# Mutating a minibinder against a bacterial polyketide cyclase

The target is a bacterial polyketide cyclase, with this sequence: MPHPVRTLTVNIERSCETVAVFLAEPLNFPAWATGLASGIAPGTQGSGAAPDEWIAEAPQGAVFVRFSPANPFGIADHWVRLPDDTVVYVPLRAMRNGSGTTVALTLFRLPGMDDAQFEADAQWVQRDLAKLKTVLESAAA

The starting binder is a 64-residue miniprotein: MSEYERYKGDREALEKLAERLAGKFKNPALAEHQLKIVRRALRDGDEKELERAFKSLEALAEPR

Here is the predicted structure of the unmutated complex.
Amino acid sequence: MPHPVRTLTVNIERSCETVAVFLAEPLNFPAWATGLASGIAPGTQGSGAAPDEWIAEAPQGAVFVRFSPANPFGIADHWVRLPDDTVVYVPLRAMRNGSGTTVALTLFRLPGMDDAQFEADAQWVQRDLAKLKTVLESAAA
Amino acid sequence: MSEYERYKGDREALEKLAERLAGKFKNPALAEHQLKIVRRALRDGDEKELERAFKSLEALAEPR
């Protein structure tokens, strides 16, 4: 049975190519994604990380993150593995929209999460997407 | 050919290139963030990370 879902979007006045390149670099996530990472680094031997996992400093503590492979479709999907080994799938897409970009992030309500927690997560994502817009639109000289 | 590819393998040239590109930013915090990524990749000798870092930095430095 499908879980409740929210897809949140932002429009960015930069080319889809630029936005997709920015999102494809895991080290850029702390620049905008405060709900995921204040810092991020590749997983190390003995850290508990799987071979392709990164370690992110999330607000609730360290988590492991696997990112989409390089692709030409604007896909920056990632999988967040929590300390209890629950895996949270986070679809993140950059889509051409005229001369700019629409970025979409999809949230699925986790088992055991109530509607207030889910709405708080959605509001945090909206703030992070607004930050992504500011970062990308203010980078250009 | 990207400017990164022109100087690939020359650590000092790449560091100067990164400083020049980041100098084009209106956002000082983002410039600092991008420079930290490049400097880490150069220090660690991680060629894939360095290529990704310059790809991002060059894209961000382009005019809107």

Every structure and binding effect described here comes from computation rather than measurement.

## Helix 4 and the neighboring contacts

The first mutant changes lysine 55 to phenylalanine in the binder's helix 4, and in the prediction this seems to hurt binding. Lys55 lies against target Val21, whereas the mutant cannot be placed on the target with confidence. A ring might look a natural partner for valine, but the slim, flexible lysine probably fits better.

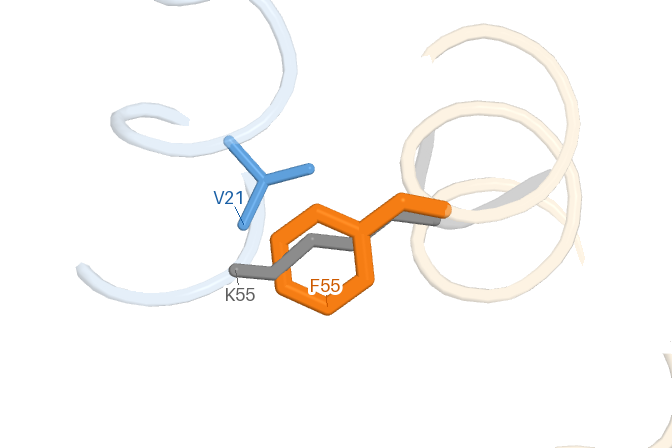
Lysine 55 to phenylalanine beside target Val21, with the old side chain in gray, the new one in orange and the target in blue. Here and below, any dashes link polar atoms that lie close in one sampled model; the text goes by what most predictions agree on, which may be fewer bonds.

For phenylalanine 25 to leucine with arginine 52 to tyrosine, the predicted outcome is a loss against the parent sequence, meaning the best design so far. Binder Phe25, in a loop, rests on target Ala139, and binder Arg52 makes a salt bridge from helix 4 to target Glu25. The mutant has no reliable binding mode. Tyrosine cannot replace the charge, though the smaller residue at 25 may also contribute.

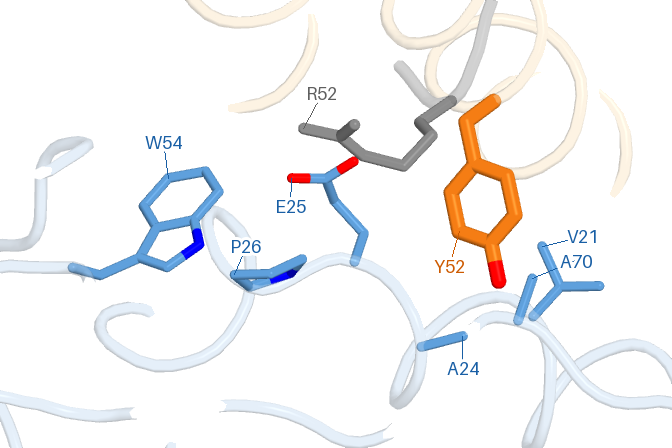
Arginine 52 to tyrosine, with target residues including Val21, Glu25 and Trp54.

With the parent sequence as the baseline, alanine 59 to tyrosine lowers predicted affinity. This helix 4 residue keeps its backbone hydrogen bond to target Arg14 and its packing against target Thr18 and Val21, and the ring now reaches target Glu17 too. The contacts do not explain the loss, but a small side chain may let the helices sit closer.

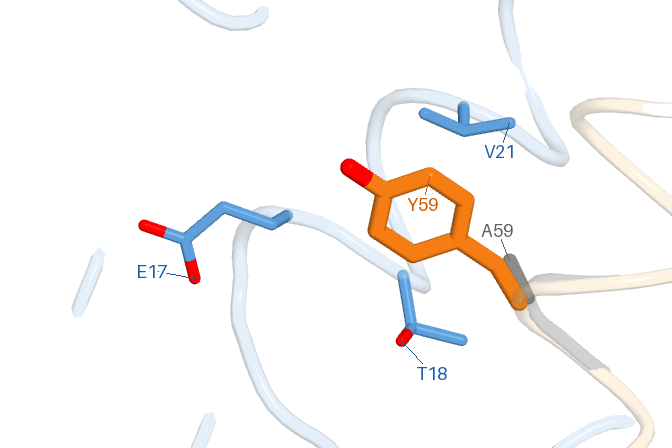
Alanine 59 to tyrosine, with target Glu17, Thr18 and Val21.

Modelling glutamate 49 to glutamine with proline 63 to leucine suggests essentially unchanged binding, so neither is kept. On helix 4, Gln49 stays against target Leu27 and adds a hydrogen bond to target Glu25. In the binder's tail, Leu63 loses the proline's glancing contact with target Arg14, while Arg64 gives up its salt bridge to target Glu13 and its packing against target Glu137. The effects may cancel.

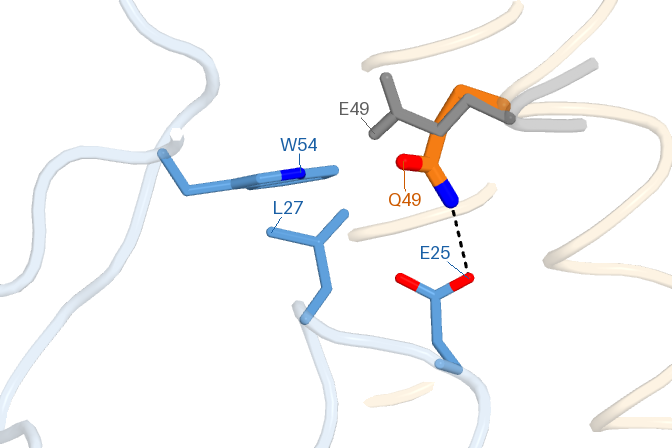
Glutamate 49 to glutamine, with target Glu25, Leu27 and Trp54.

Combining lysine 26 to isoleucine, isoleucine 37 to arginine, glutamate 49 to aspartate and alanine 59 to methionine is predicted to make the binder far less potent. In the parent, loop residue Lys26 meets target Ala141, Ile37 on helix 3 joins Glu49 against target Leu27, and Ala59 sits by target Thr18 and Val21. No convincing complex emerges for the mutant. An arginine facing leucine and extra bulk at 59 are both plausible causes.

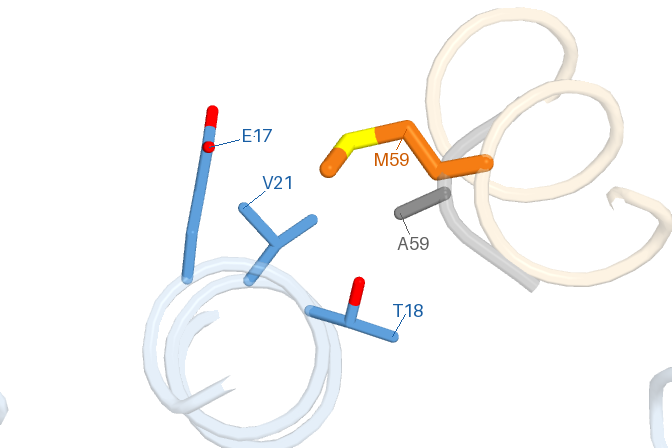
Alanine 59 to methionine, with target Glu17, Thr18 and Val21.

With serine 56 to asparagine and glutamate 62 to arginine, computed binding far surpasses that of the parent sequence, and both mutations are carried forward. On helix 4, Asn56 keeps the serine's hydrogen bond to target Asn28, and also packs against target Val21 and bonds to its backbone. The longer amide, both donor and acceptor, seems suited to bridging them. In the tail, Arg62 retains the backbone hydrogen bond to target Arg14, and its charge may suit the nearby target glutamates. The credit cannot be divided.

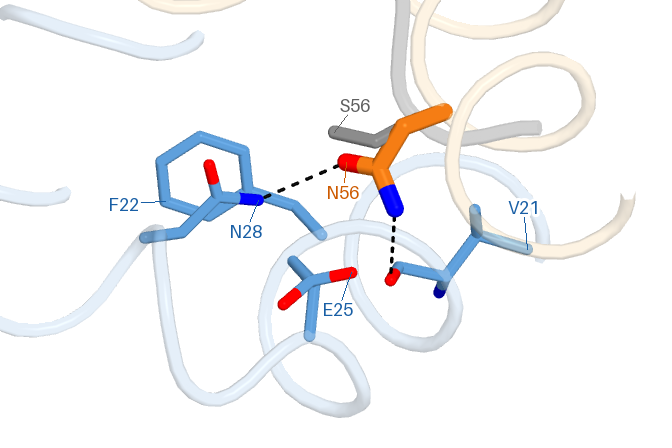
Serine 56 to asparagine, with target Val21, Phe22, Glu25 and Asn28.

## The loop before helix 3, helix 4 and the tail

Lysine 26 to arginine with arginine 64 to leucine seems to hurt predicted binding badly. Binder Arg26 still lies against target Ala140 and Ala141 but loses the backbone hydrogen bond to Ala139. Binder Leu64 keeps only the packing against target Arg14, giving up the salt bridge and hydrogen bond to Glu13 and the contact with Glu137. Leucine is probably a poor match for this acidic patch.

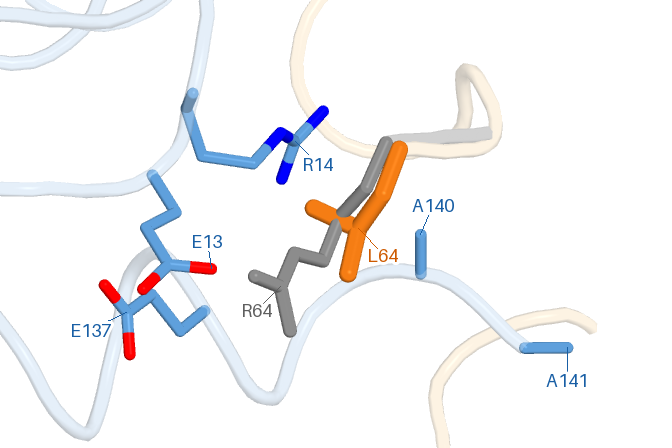
Arginine 64 to leucine, with target residues including Glu13, Arg14 and Glu137.

The computed result of phenylalanine 25 to tyrosine with arginine 62 to leucine is a loss. Either ring at 25 only grazes target Ala139, and the backbone at 62 still bonds to target Arg14. These contacts leave the result unexplained, although removing a positive charge from the tail could matter.

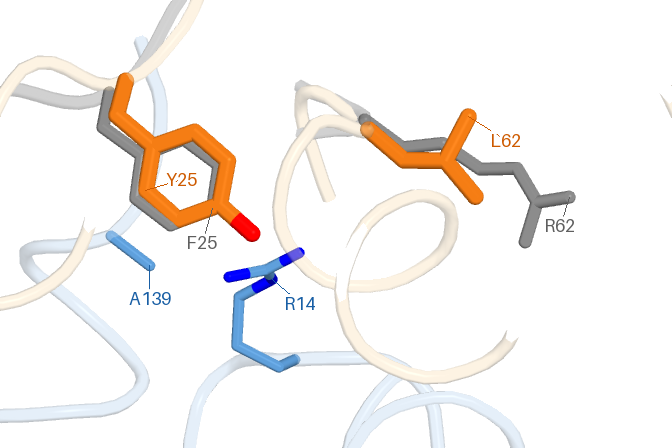
Arginine 62 to leucine and phenylalanine 25 to tyrosine, with target Arg14 and Ala139.

Relative to the parent sequence, asparagine 56 to histidine with arginine 62 to glutamate sharply lowers predicted affinity. Asn56 links target Val21 and Asn28, and Arg62 bonds through its backbone to target Arg14, but the mutant's placement is uncertain. The starting design docks with Glu62 and differs from this mutant only at 56, so suspicion falls on histidine, whose ring may not fit there.

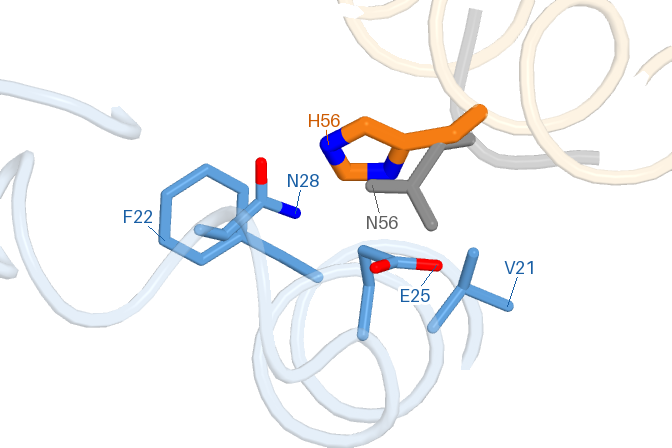
Asparagine 56 to histidine, with target Val21, Phe22, Glu25 and Asn28.

Modelling lysine 24 to isoleucine with leucine 60 to lysine suggests far poorer binding. Binder Lys24, on helix 2, merely brushes the target's terminal alanines, while Leu60, on helix 4, nestles against target Phe22 and Ala139. The mutant gives no dependable complex. A charge in that hydrophobic contact is the likelier cause, though it is not tested alone.

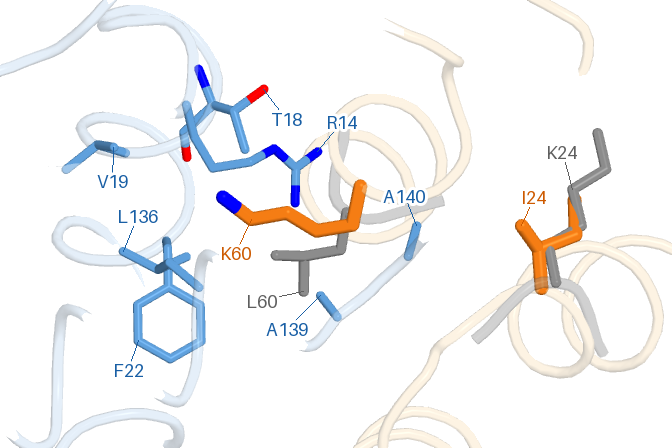
Leucine 60 to lysine and lysine 24 to isoleucine, laid onto the parent's pose, with target residues including Phe22, Leu136 and Ala139.

Lysine 26 to histidine with alanine 61 to leucine is expected to leave the binder much less potent. His26 bonds to the backbone of target Ser138, but loses the lysine's backbone pairing with target Ala139 and its packing against Ala140 and Ala141. At the end of helix 4, Leu61 loses the alanine's faint contact with target Ala140. Together they appear to loosen the hold on the target's C terminus.

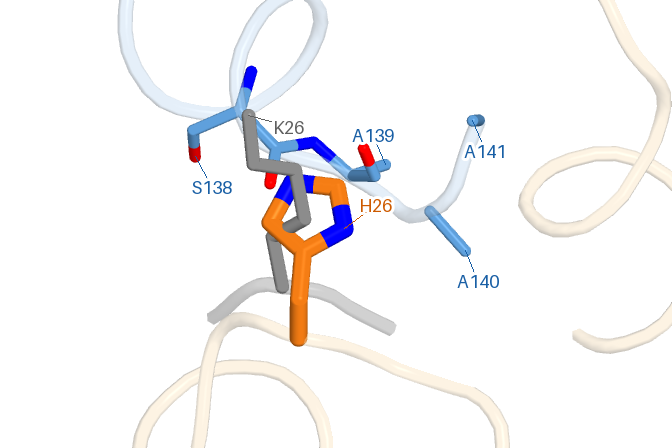
Lysine 26 to histidine, with target Ser138 through Ala141.

With lysine 26 to glutamate alone, predicted binding trails that of the parent sequence. The backbone hydrogen bond to target Ala139 and the packing against Ala141 survive, but the contact with Ala140 goes. In this background, either the shorter side chain or the reversed charge may be responsible.

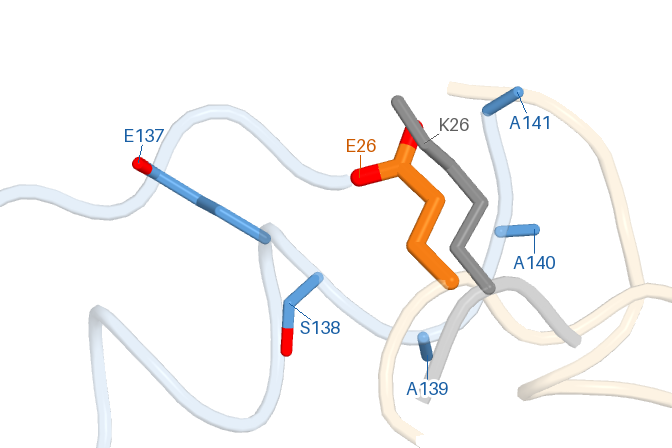
Lysine 26 to glutamate, with target Glu137 through Ala141.

## Helix 3 and the surrounding interface

Glutamine 34 to methionine, on helix 3, seems to help predicted binding greatly, and it joins the parent sequence. Gln34 hydrogen bonds to target Asn28, which Met34 hardly reaches. Around it, binder His33 gains packing against target Ala31, and binder Glu49 settles against target Leu27, close to the like-charged target Glu25, while binder Arg40 leaves Leu27. The methionine's own contacts do not explain the gain. Perhaps the helix seats better once Asn28 is left to binder His33 and Asn56.

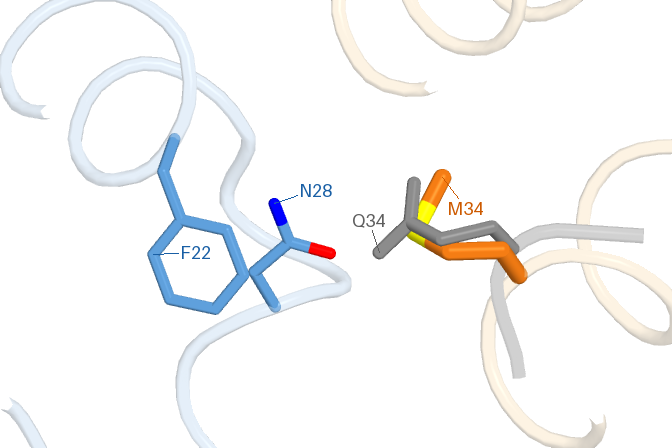
Glutamine 34 to methionine, with target Phe22 and Asn28.

For glycine 9 to lysine, lysine 24 to arginine, lysine 26 to proline and histidine 33 to asparagine together, the predicted outcome is a large loss. In the parent, Gly9 makes no lasting target contact and Lys24 very little, but Lys26 pairs with the backbone of target Ala139, and His33 hydrogen bonds to target Asn28 and the Leu27 backbone. The mutant cannot be docked reliably. Proline may distort the loop, and asparagine may fail to reproduce the histidine's bonds.

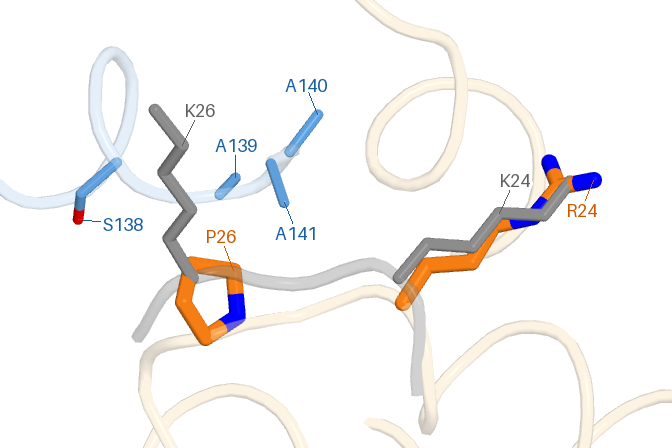
Lysine 26 to proline and lysine 24 to arginine, with target Ser138 through Ala141.

Against the parent sequence, arginine 62 to tryptophan with proline 63 to asparagine lowers computed affinity. Arg62 by now makes a salt bridge to target Glu17 as well as its backbone bond to Arg14, and Trp62 keeps neither. Instead, the backbones of binder Leu60 and Asn63 bond to target Arg14, and that of Arg64 to target Ser15. Meanwhile binder Lys26 and Asn27 lose their respective hydrogen bonds to target Ala139 and Ser138, suggesting that the tail rearranges at the loop's expense.

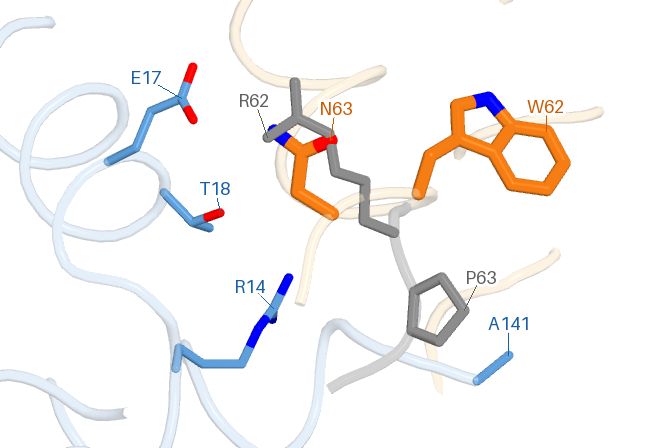
Arginine 62 to tryptophan and proline 63 to asparagine, with target Arg14, Glu17, Thr18 and Ala141.

Modelling lysine 26 to arginine, histidine 33 to phenylalanine, alanine 59 to serine and arginine 62 to lysine suggests much poorer binding. Arg26 pairs with the backbone of target Ser138 as well as Ala139, but loses Ala140. Phe33 lies against target Asn28, Pro30 and Ala31 without the histidine's hydrogen bonds. Ser59 bonds to target Thr18 in place of Arg14, Lys62 lacks the salt bridge to target Glu17, and binder Asn56 loses its bond to target Val21. The lost polar contacts probably add up.

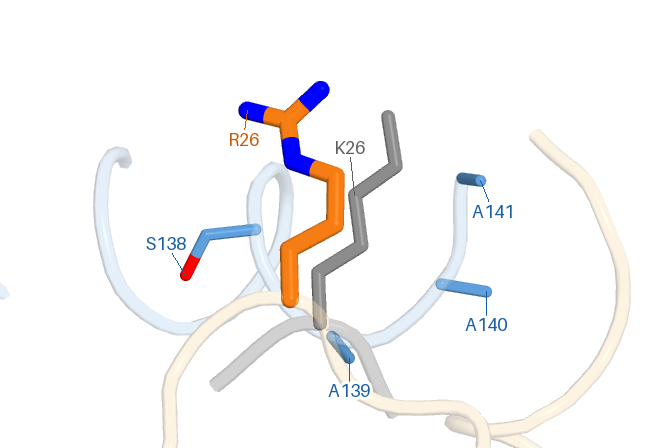
Lysine 26 to arginine, with target Ser138 through Ala141.

Histidine 33 to aspartate, arginine 52 to histidine, leucine 60 to phenylalanine and arginine 64 to lysine together render the binder far less potent in the prediction. The parent's residues supply, in that order, hydrogen bonds to target Leu27 and Asn28, a salt bridge to Glu25, packing against Phe22 and Ala139, and a salt bridge to Glu13. With so much disturbed and no trustworthy structure for the complex, no single mutation can be blamed.

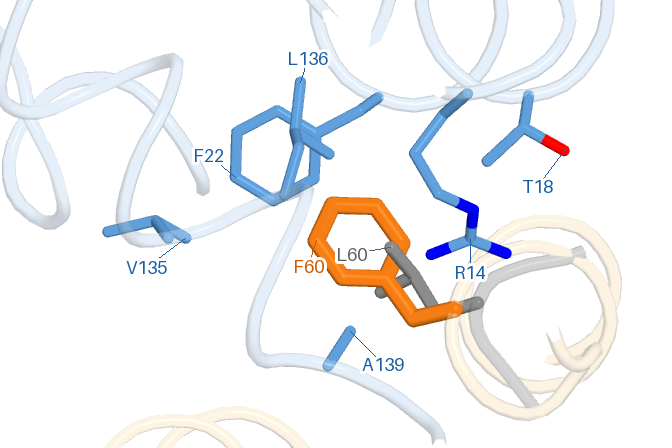
Leucine 60 to phenylalanine, laid onto the parent's pose, with target residues including Phe22, Val135 and Ala139.

With histidine 33 to valine and asparagine 56 to lysine, predicted binding falls far behind that of the parent sequence. Both original residues hydrogen bond to target Asn28 and to nearby target backbone, and the mutant has no well-defined placement. Valine's side chain cannot hydrogen bond and lysine's is long and only donates, so this network probably fails.

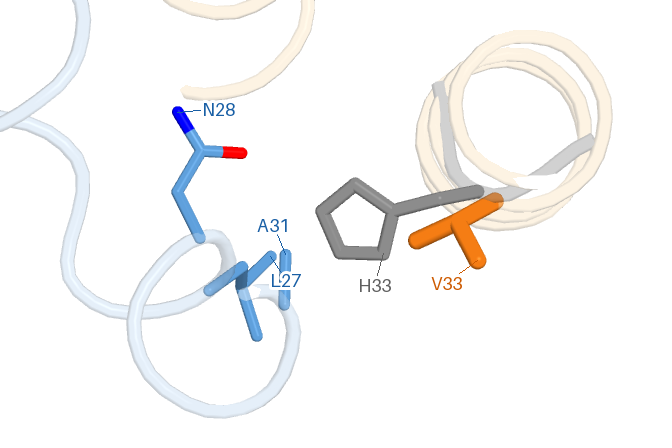
Histidine 33 to valine, laid onto the parent's pose, with target Leu27, Asn28 and Ala31.

Combining lysine 26 to glutamate, alanine 29 to glutamate, aspartate 44 to glutamate and glutamate 49 to alanine seems to help predicted binding, and all four are kept. Glu26 loses contact with target Ala140 but pairs with the backbones of both Ser138 and Ala139. Positions 29 and 44, on helix 3, make no steady contact before or after. Ala49 gives up target Leu27 but removes a negative charge beside target Glu25, against which binder Arg52 now packs. Binder Arg64 also gains a backbone bond to target Ala141. Since Glu26 alone was unfavorable in an earlier parent, relief of repulsion at 49 is an attractive explanation. It is not isolated, however, and the earlier mutant with neutral Gln49 and Leu63 only broke even.

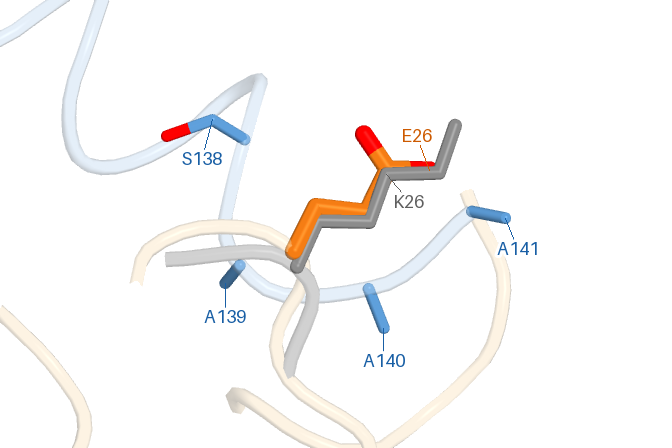
Lysine 26 to glutamate, with target Ser138, Ala139, Ala140 and Ala141.

## The whole interface

That mutant is the best design overall, with a confidently modelled interface and far better predicted binding than the start. It carries Glu26, Glu29, Met34, Glu44, Ala49, Asn56 and Arg62.

Its sequence is: MSEYERYKGDREALEKLAERLAGKFENPELAEHMLKIVRRALREGDEKALERAFKNLEALARPR

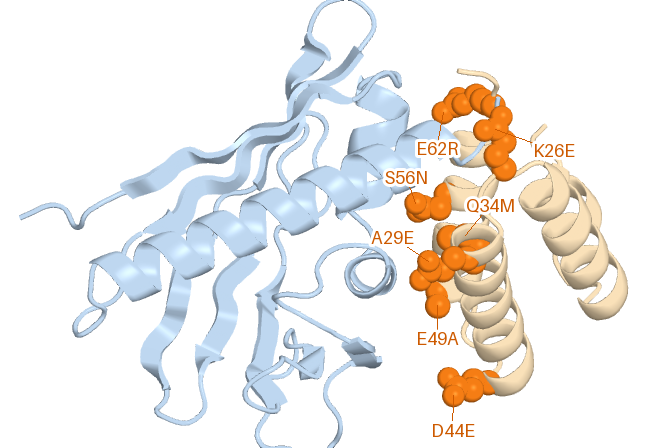
The final complex, with the target in pale blue, the binder in pale orange and the side chains that differ from the start as orange spheres.

The predictions favor a polar center, with binder His33 and Asn56 hydrogen bonding to target Asn28 and the nearby backbone, and methionine rather than glutamine at 34. Around it they favor modest hydrophobic side chains: Leu30 against target Val135 and Ala139, Ile37 against target Leu27, Leu60 against target Phe22, and a small Ala59 against target Thr18. Arginines at 52, 62 and 64 answer target Glu25, Glu17 and Glu13 respectively. The binder loop at 26 and 27 holds the target's C terminus largely through backbone bonds, and the preferred side chain at 26 may depend on the rest of the sequence.

The predictions argue against phenylalanine at 55 and tyrosine at 59, each tested alone. Less directly, the combined mutants argue against a charge at 60, replacing His33 or Asn56, removing the interface arginines and, more tentatively, leaving an acidic side chain beside target Glu25.